Editing a minibinder against an HPt domain-containing protein

The starting design was a 63-residue helical minibinder set against an HPt domain-containing protein from Flavobacteriales. All structures and effects on binding here are computed estimates, and none was measured.

Target sequence: MDRHYDLTYLNQVFHGNESMVQEIVKLFLSQGPQFGQDMNACVRQSRWSDLHPLAHKLKSSVNMLGMAGLVPLVLDIERISKFEEEPSRLPELVSSLTADMEVACKALSQDLSEAMAGRTLPSNGLRRA

Starting design: GKFEEVTEILLNAPVSEKKREIIREGLKFKDKSDEERENVFYFLNIIVVESDKEYDKVYKILN

Predicted complex (target, then binder):
Amino acid sequence: MDRHYDLTYLNQVFHGNESMVQEIVKLFLSQGPQFGQDMNACVRQSRWSDLHPLAHKLKSSVNMLGMAGLVPLVLDIERISKFEEEPSRLPELVSSLTADMEVACKALSQDLSEAMAGRTLPSNGLRRA
Amino acid sequence: GKFEEVTEILLNAPVSEKKREIIREGLKFKDKSDEERENVFYFLNIIVVESDKEYDKVYKILN
Repeated sequence: MDRHYDLTYLNQVFHGNESMVQEIVKLFLSQGPQFGQDMNACVRQSRWSDLHPLAHKLKSSVNMLGMAGLVPLVLDIERISKFEEEPSRLPELVSSLTADMEVACKALSQDLSEAMAGRTLPSNGLRRA
Repeated sequence: GKFEEVTEILLNAPVSEKKREIIREGLKFKDKSDEERENVFYFLNIIVVESDKEYDKVYKILN
């Protein structure tokens, strides 16, 4: 099943408290672009080891929001940046992560806007044709 | 133990009351694996507390 996000885990943690889940999603969306910008800056400046704490921090959010497609990218960036084995792979990995995260965040942002207008926030972000 | 230490750090973080309510609710998540609980601790710290200082403290305790 292809999903941009999956809020099942988040809903379990917060017992389906819809207003809290919406606020948490809002907090994440306000920070997501900065993670991408900071990672891109590391790539542009060849600061490979600085990617490690960024990838580690992002991992908890990717897991909590069920962004399963991003998990392998985050794990690879975390591992490669920590040990600096083949850092030449990091630009492509960061580019893929930020592109995919932008798509997932856009889908989540659109669904959040509809939920705040009186519709229910869907528990998953099934891909739309 | 370490989970009790992290719980105290998060409960005492300098955040708004709205964020504090979110932290309190998330910290009720206890009857799961250590991995799932740690993920929740990091998530609350990074997204809700949003402080490098508290992140460093939590990271050291969990690792």

The binder's helix 3 lay across a largely nonpolar surface, with Val40, Phe43, Leu44 and Ile47 facing target residues that included Val13, Phe14, Ile24, Phe28 and Met64. On one flank, helix 2 set Ile22 against the target's Phe14 and Met20. On the other, helix 4 met the target's His56 and Lys57, the latter in a salt bridge with binder Asp52. Each variant was made from, and compared with, the best design so far, called the baseline.

1. F29Y and I47F changed a loop phenylalanine resting on target Tyr9 and Val13 and an isoleucine lying against target Leu27 and Phe28. The variant was inferior by the score and was dropped. Tyr29 added target Gln12, while Phe47 left Leu27 and reached the target's Phe35 and Ser61. Binder Phe43 lost target Leu10. The new ring at 47 may have crowded the central packing, though neither edit was tested alone.

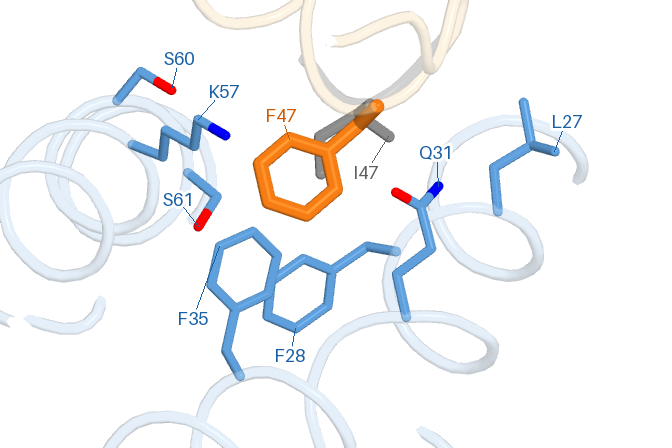
I47F is shown near target Leu27, Phe28, Gln31 and Phe35, with the old side chain gray, the new one orange and target residues blue. Here and below, any dashes link polar atoms that lie close in one sampled model; the text follows the consensus of the predictions, so the two can differ.

2. K18P replaced a helix 2 lysine that leaned on target Glu23. The edit was predicted to be neutral, so the starting design remained the baseline. Pro18 made no lasting contact, while binder Lys28 settled against target His15. The lysine at 18 probably contributed little.

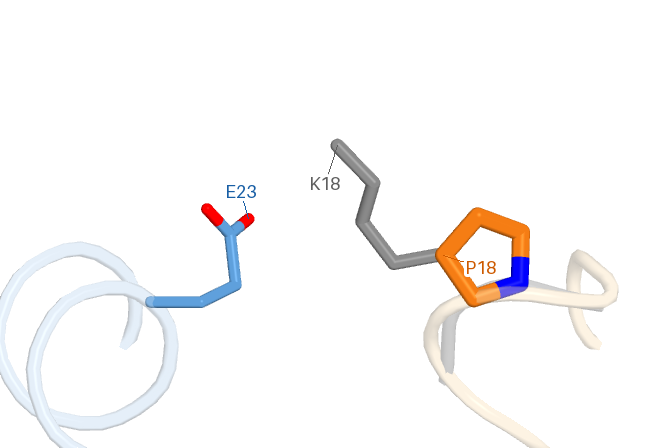
K18P is shown beside target Glu23.

3. V40I added a carbon to a helix 3 side chain touching target Val13 and Met64. This variant was superior by the score and became the baseline. Ile40 kept the same partners and plausibly filled the space between them more fully. Nearby, binder Lys28 gained packing and a backbone hydrogen bond with target His15, Glu36 bonded to target Tyr9 through its side chain instead of its backbone, and Phe29 left target Tyr9 and Val13.

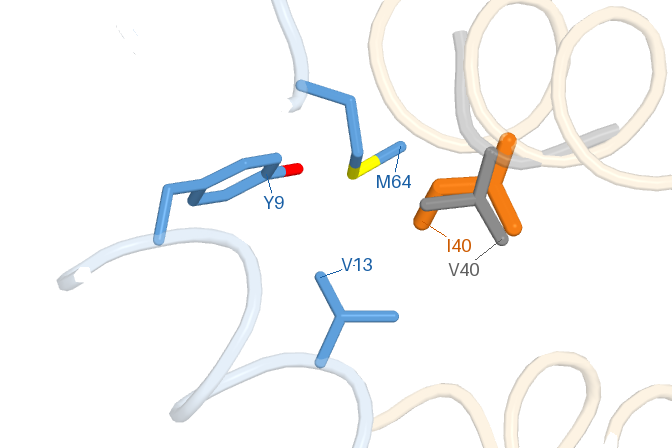
V40I is shown with target Tyr9, Val13 and Met64.

4. E36Y and Y42N altered helix 3, where Glu36 hydrogen-bonded to target Tyr9 and Tyr42 rested on target His56. The pair was predicted to be deleterious and was discarded. Tyr36 touched Tyr9 without the bond, and Asn42 only grazed target Ser60. Binder Asn39 also lost its bond to the Ser60 backbone. Lost hydrogen bonds, reduced cover of His56, or both could explain the result.

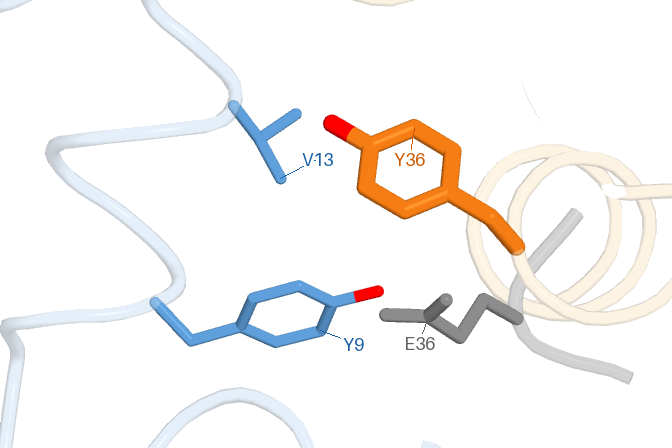
E36Y is shown next to target Tyr9 and Val13.

5. L44H and I47L edited the helix 3 leucine on target Phe14 and the isoleucine on target Leu27 and Phe28. By the score, the variant was far inferior, and the baseline stood. Both residues kept their partners, Leu47 added packing against target Gln31, and binder Phe43 reached Phe14, so the contacts did not explain the drop. Burying a polar histidine may have been costly, but leucine's different branching at 47 could also have mattered.

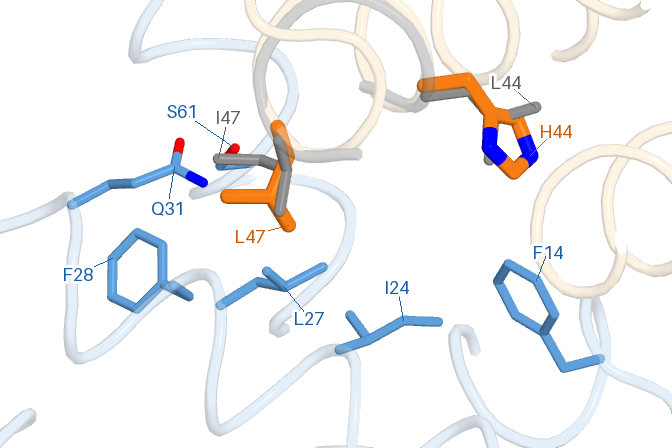
I47L and L44H are shown among target Phe14, Ile24, Leu27, Phe28 and Gln31.

6. E50P and Y55F replaced a loop glutamate hydrogen-bonded to target Gln31 and a helix 4 tyrosine that bonded to target His56 and lay against both it and Lys57. The combination was predicted to be strongly deleterious and was rejected. Pro50 had no steady partner and Phe55 retained only Lys57, although binder Ile46 gained contacts with target Gln31 and Phe35. The missing tyrosine hydroxyl and proline's restriction of the backbone were both plausible causes.

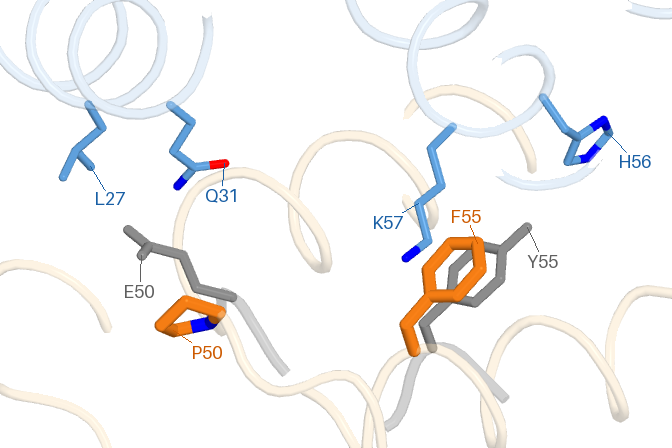
Y55F and E50P are shown with target Leu27, Gln31, His56 and Lys57.

7. K18E and Y59L reversed the charge of a lysine now salt-bridged to target Glu23 and replaced a helix 4 tyrosine touching target His56. The variant was level with the baseline by the score and was not kept. Glu18 sat near the like-charged Glu23, and Leu59 scarcely reached His56. Both original contacts were probably peripheral, with water perhaps screening the charges.

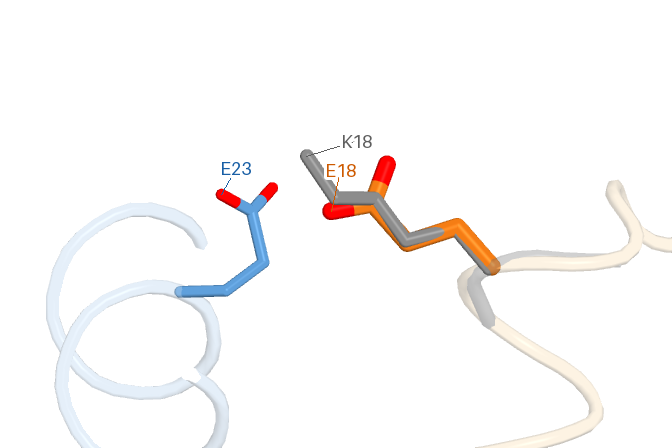
K18E is shown opposite target Glu23.

8. E25F and E50H put rings in place of two glutamates. Glu25 in helix 2 had touched target Phe14, His15 and Met20, hydrogen-bonding to His15, and Glu50 had bonded to target Gln31. The predicted effect was neutral, leaving the baseline unchanged. Phe25 kept those neighbors, added target Asn17 and bonded to His15 through the backbone, while His50 preserved the Gln31 bond. Neither site appeared to need a negative charge.

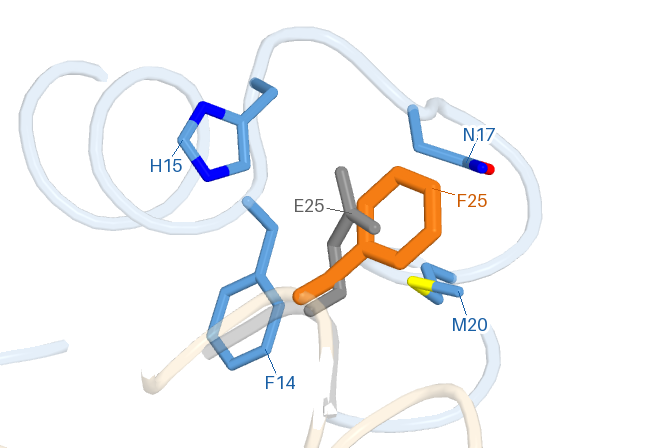
E25F is shown among target Phe14, His15, Asn17 and Met20.

9. R37K and I46V changed an arginine with no steady target partner and an isoleucine touching target Lys57, both in helix 3. The pair was predicted to be beneficial and was carried forward. Lys37 stayed off the target, whereas Val46 touched target Phe35 as well as Lys57. The smaller side chain may have seated the helix more comfortably, though a contribution from R37K could not be excluded.

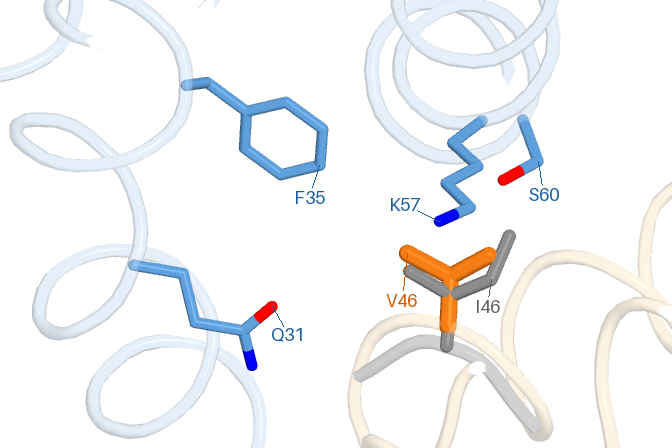
I46V is shown with target Gln31, Phe35, Lys57 and Ser60.

10. N39M replaced a helix 3 asparagine hydrogen-bonded to the target's Asn63 and Ser60 backbone. The score was essentially unchanged, and Asn39 stayed. Met39 lay against target Tyr9, Ser60, Asn63 and Met64 without those bonds. Broader packing seemed to compensate for the lost polar interactions.

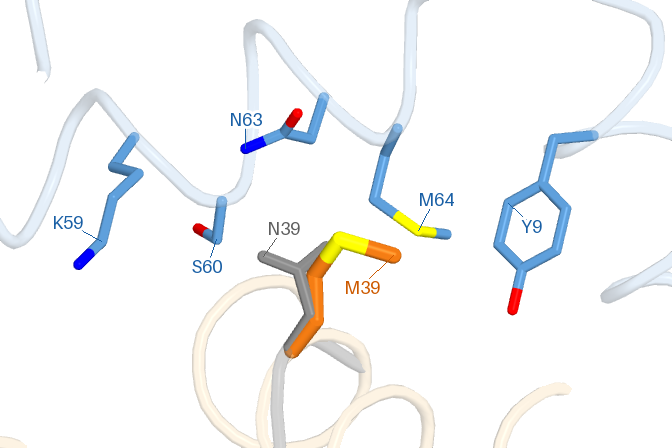
N39M is shown near target Tyr9, Ser60, Asn63 and Met64.

11. I22V and I40M altered the isoleucine amid target Phe14, Met20, Glu23 and Ile24 and the one on target Val13 and Met64. The variant proved inferior by the score and was set aside. Val22 lost Glu23, while Met40 kept its partners. Binder Lys28 also parted from target His15, and Phe43 from target Leu10. Valine may have underfilled its site, or flexible methionine may have fitted less snugly than isoleucine.

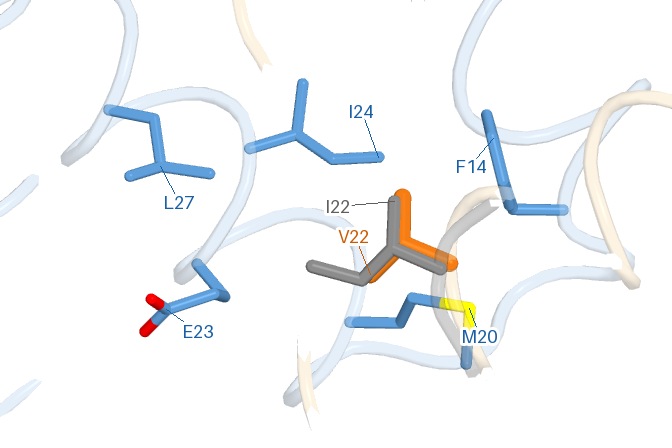
I22V is shown among target Phe14, Met20, Glu23 and Ile24.

12. V46T and E50F placed a hydroxyl where valine met target Phe35 and Lys57, and a ring where glutamate bonded to target Gln31. Together they were predicted to be neutral and were not adopted. Thr46 kept the same neighbors, probably because it resembles valine in shape. Phe50 touched Gln31 without a hydrogen bond, suggesting that the bond was dispensable.

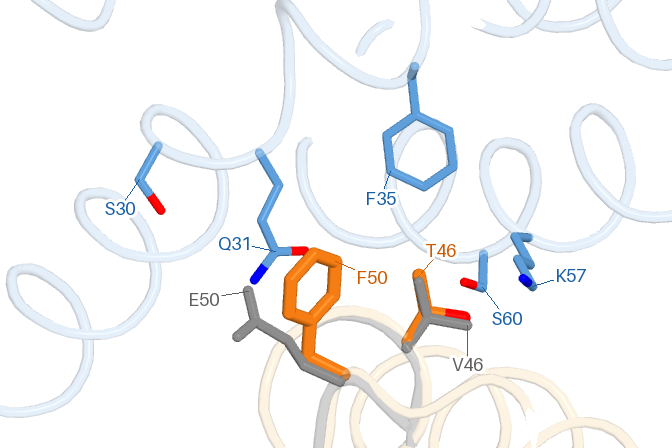
V46T and E50F are shown with target Gln31, Phe35 and Lys57.

13. F43Y added a hydroxyl to the helix 3 ring surrounded by target Leu10, Ile24, Ser60, Ser61 and Met64. This single edit was predicted to be deleterious, and Phe43 was retained. Tyr43 had the same neighbors, though binder Ile22 lost target Met20. The pocket likely had little room for a hydroxyl, which would also shed water without gaining a hydrogen bond to the target.

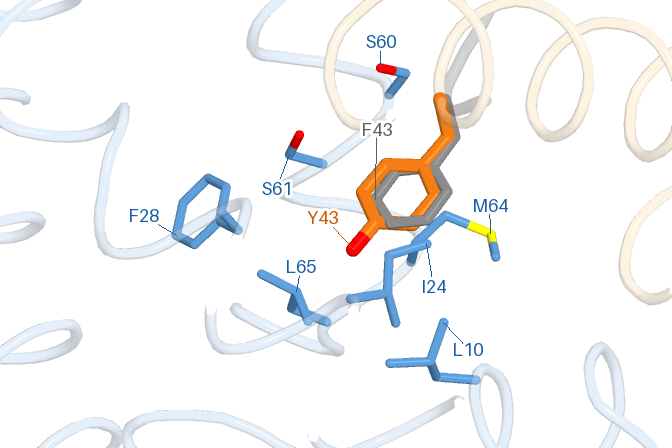
F43Y is shown amid target Leu10, Ile24, Ser60, Ser61 and Met64.

14. G1S and N45A changed the binder's first residue and a helix 3 asparagine, neither in steady contact with the target. The variant was superior by the score and became the baseline. Neither new residue engaged the target, so contacts offered no explanation. Alanine favors helices more than asparagine does and may have steadied helix 3, but its effect was not separated from that of G1S.

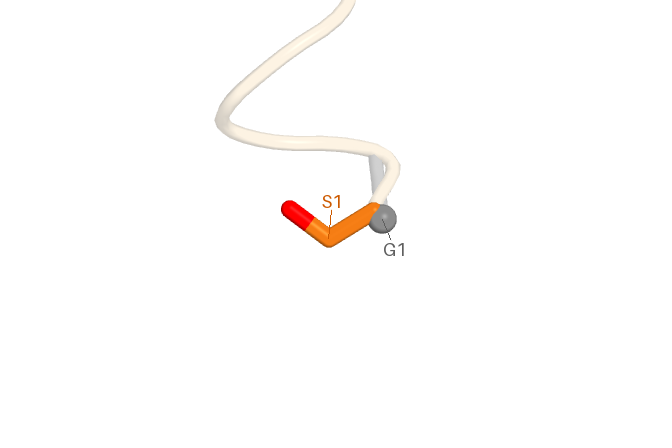
G1S is shown with no target residue close enough to be drawn.

15. K32R and Y42V replaced a loop lysine resting on target Tyr9 and the tyrosine on target His56. The prediction was neutral, and neither edit was kept. Arg32 only brushed target Tyr9, Gln12 and Val13, and binder Glu36 lost its packing against Tyr9. Val42 touched target His56 and Ser60, suggesting that a small nonpolar group could stand in for the ring.

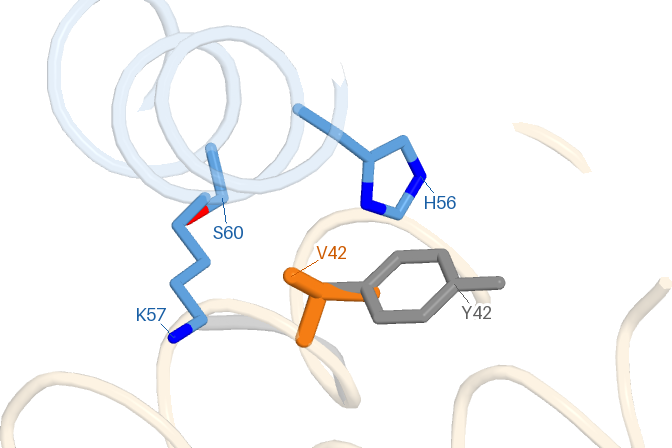
Y42V is shown beside target His56, Lys57 and Ser60.

16. K18Y and Y59L changed the lysine salt-bridged to target Glu23 and, again, the helix 4 tyrosine touching target His56. By the score, this variant was comparable to the baseline, which stayed. Tyr18 lay against Glu23 and hydrogen-bonded to target Ser19, while Leu59 made only glancing contact with His56. This again suggested permissive sites at the edge of the interface.

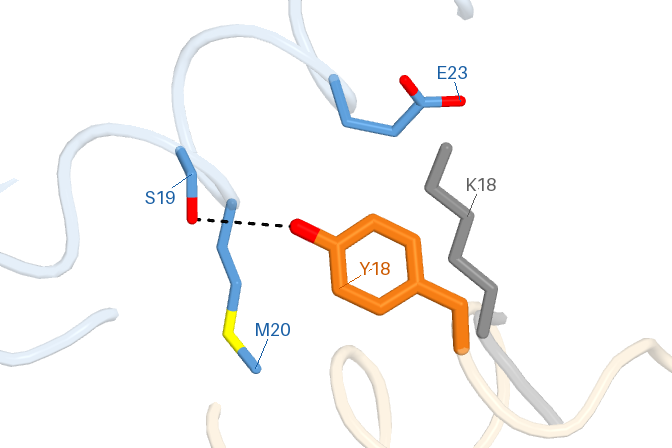
K18Y is shown with target Ser19, Met20 and Glu23.

17. K19V shortened a helix 2 side chain lying on target Leu27. The edit was predicted to be neutral and was not carried forward. Val19 had no stable target contact, and binder Glu50 lost its hydrogen bond to target Gln31. Neither interaction appeared to matter much.

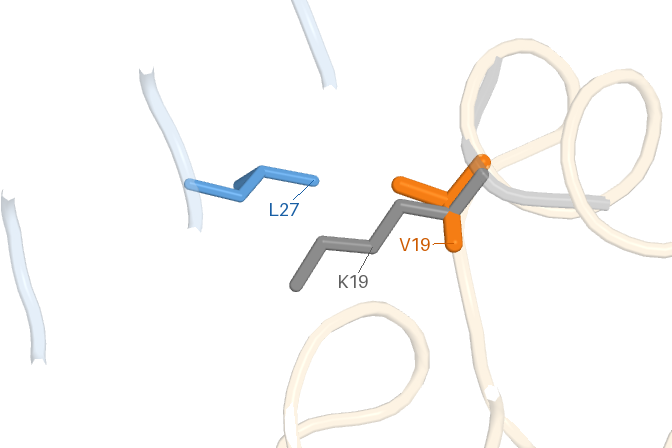
K19V is shown near target Leu27.

The best design overall was variant 14, carrying G1S, R37K, V40I, N45A and I46V. It was far superior to the start by the score, and its interface was predicted with confidence.

Final design: SKFEEVTEILLNAPVSEKKREIIREGLKFKDKSDEEKENIFYFLAVIVVESDKEYDKVYKILN

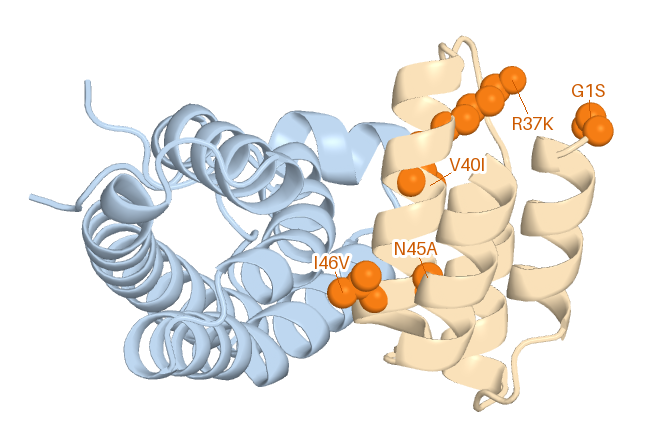
The final complex is shown with the target pale blue, the binder pale orange and the side chains that differ from the start as orange spheres.

Against this target, the predictions favored a closely fitted nonpolar face on binder helix 3. Single edits gave the clearest evidence: phenylalanine over tyrosine at 43, between target Ile24, Ser61 and Met64, and isoleucine over valine at 40, against target Val13 and Met64. Paired edits gave less direct support to binder Ile22 and Leu44 on target Phe14, Ile47 on target Leu27 and Phe28, and a small branched residue at 46 beside target Phe35 and Lys57.

Around that center, the favored designs kept hydrogen bonds from binder Glu36 to target Tyr9 and from binder Tyr55 to target His56. The salt bridge from binder Asp52 to target Lys57 persisted but was never tested. Binder positions 18, 19, 25, 32, 39 and 59 tolerated the replacements tried, as did 42 with valine and 50 with histidine or phenylalanine.

The predictions argued against a hydroxyl on the binder's ring at 43, and most strongly against L44H with I47L and E50P with Y55F. They also disfavored F29Y with I47F, E36Y with Y42N, and I22V with I40M, although blame within each pair remained unresolved. Overall, they favored small adjustments of fit at the center over added contacts at the edge.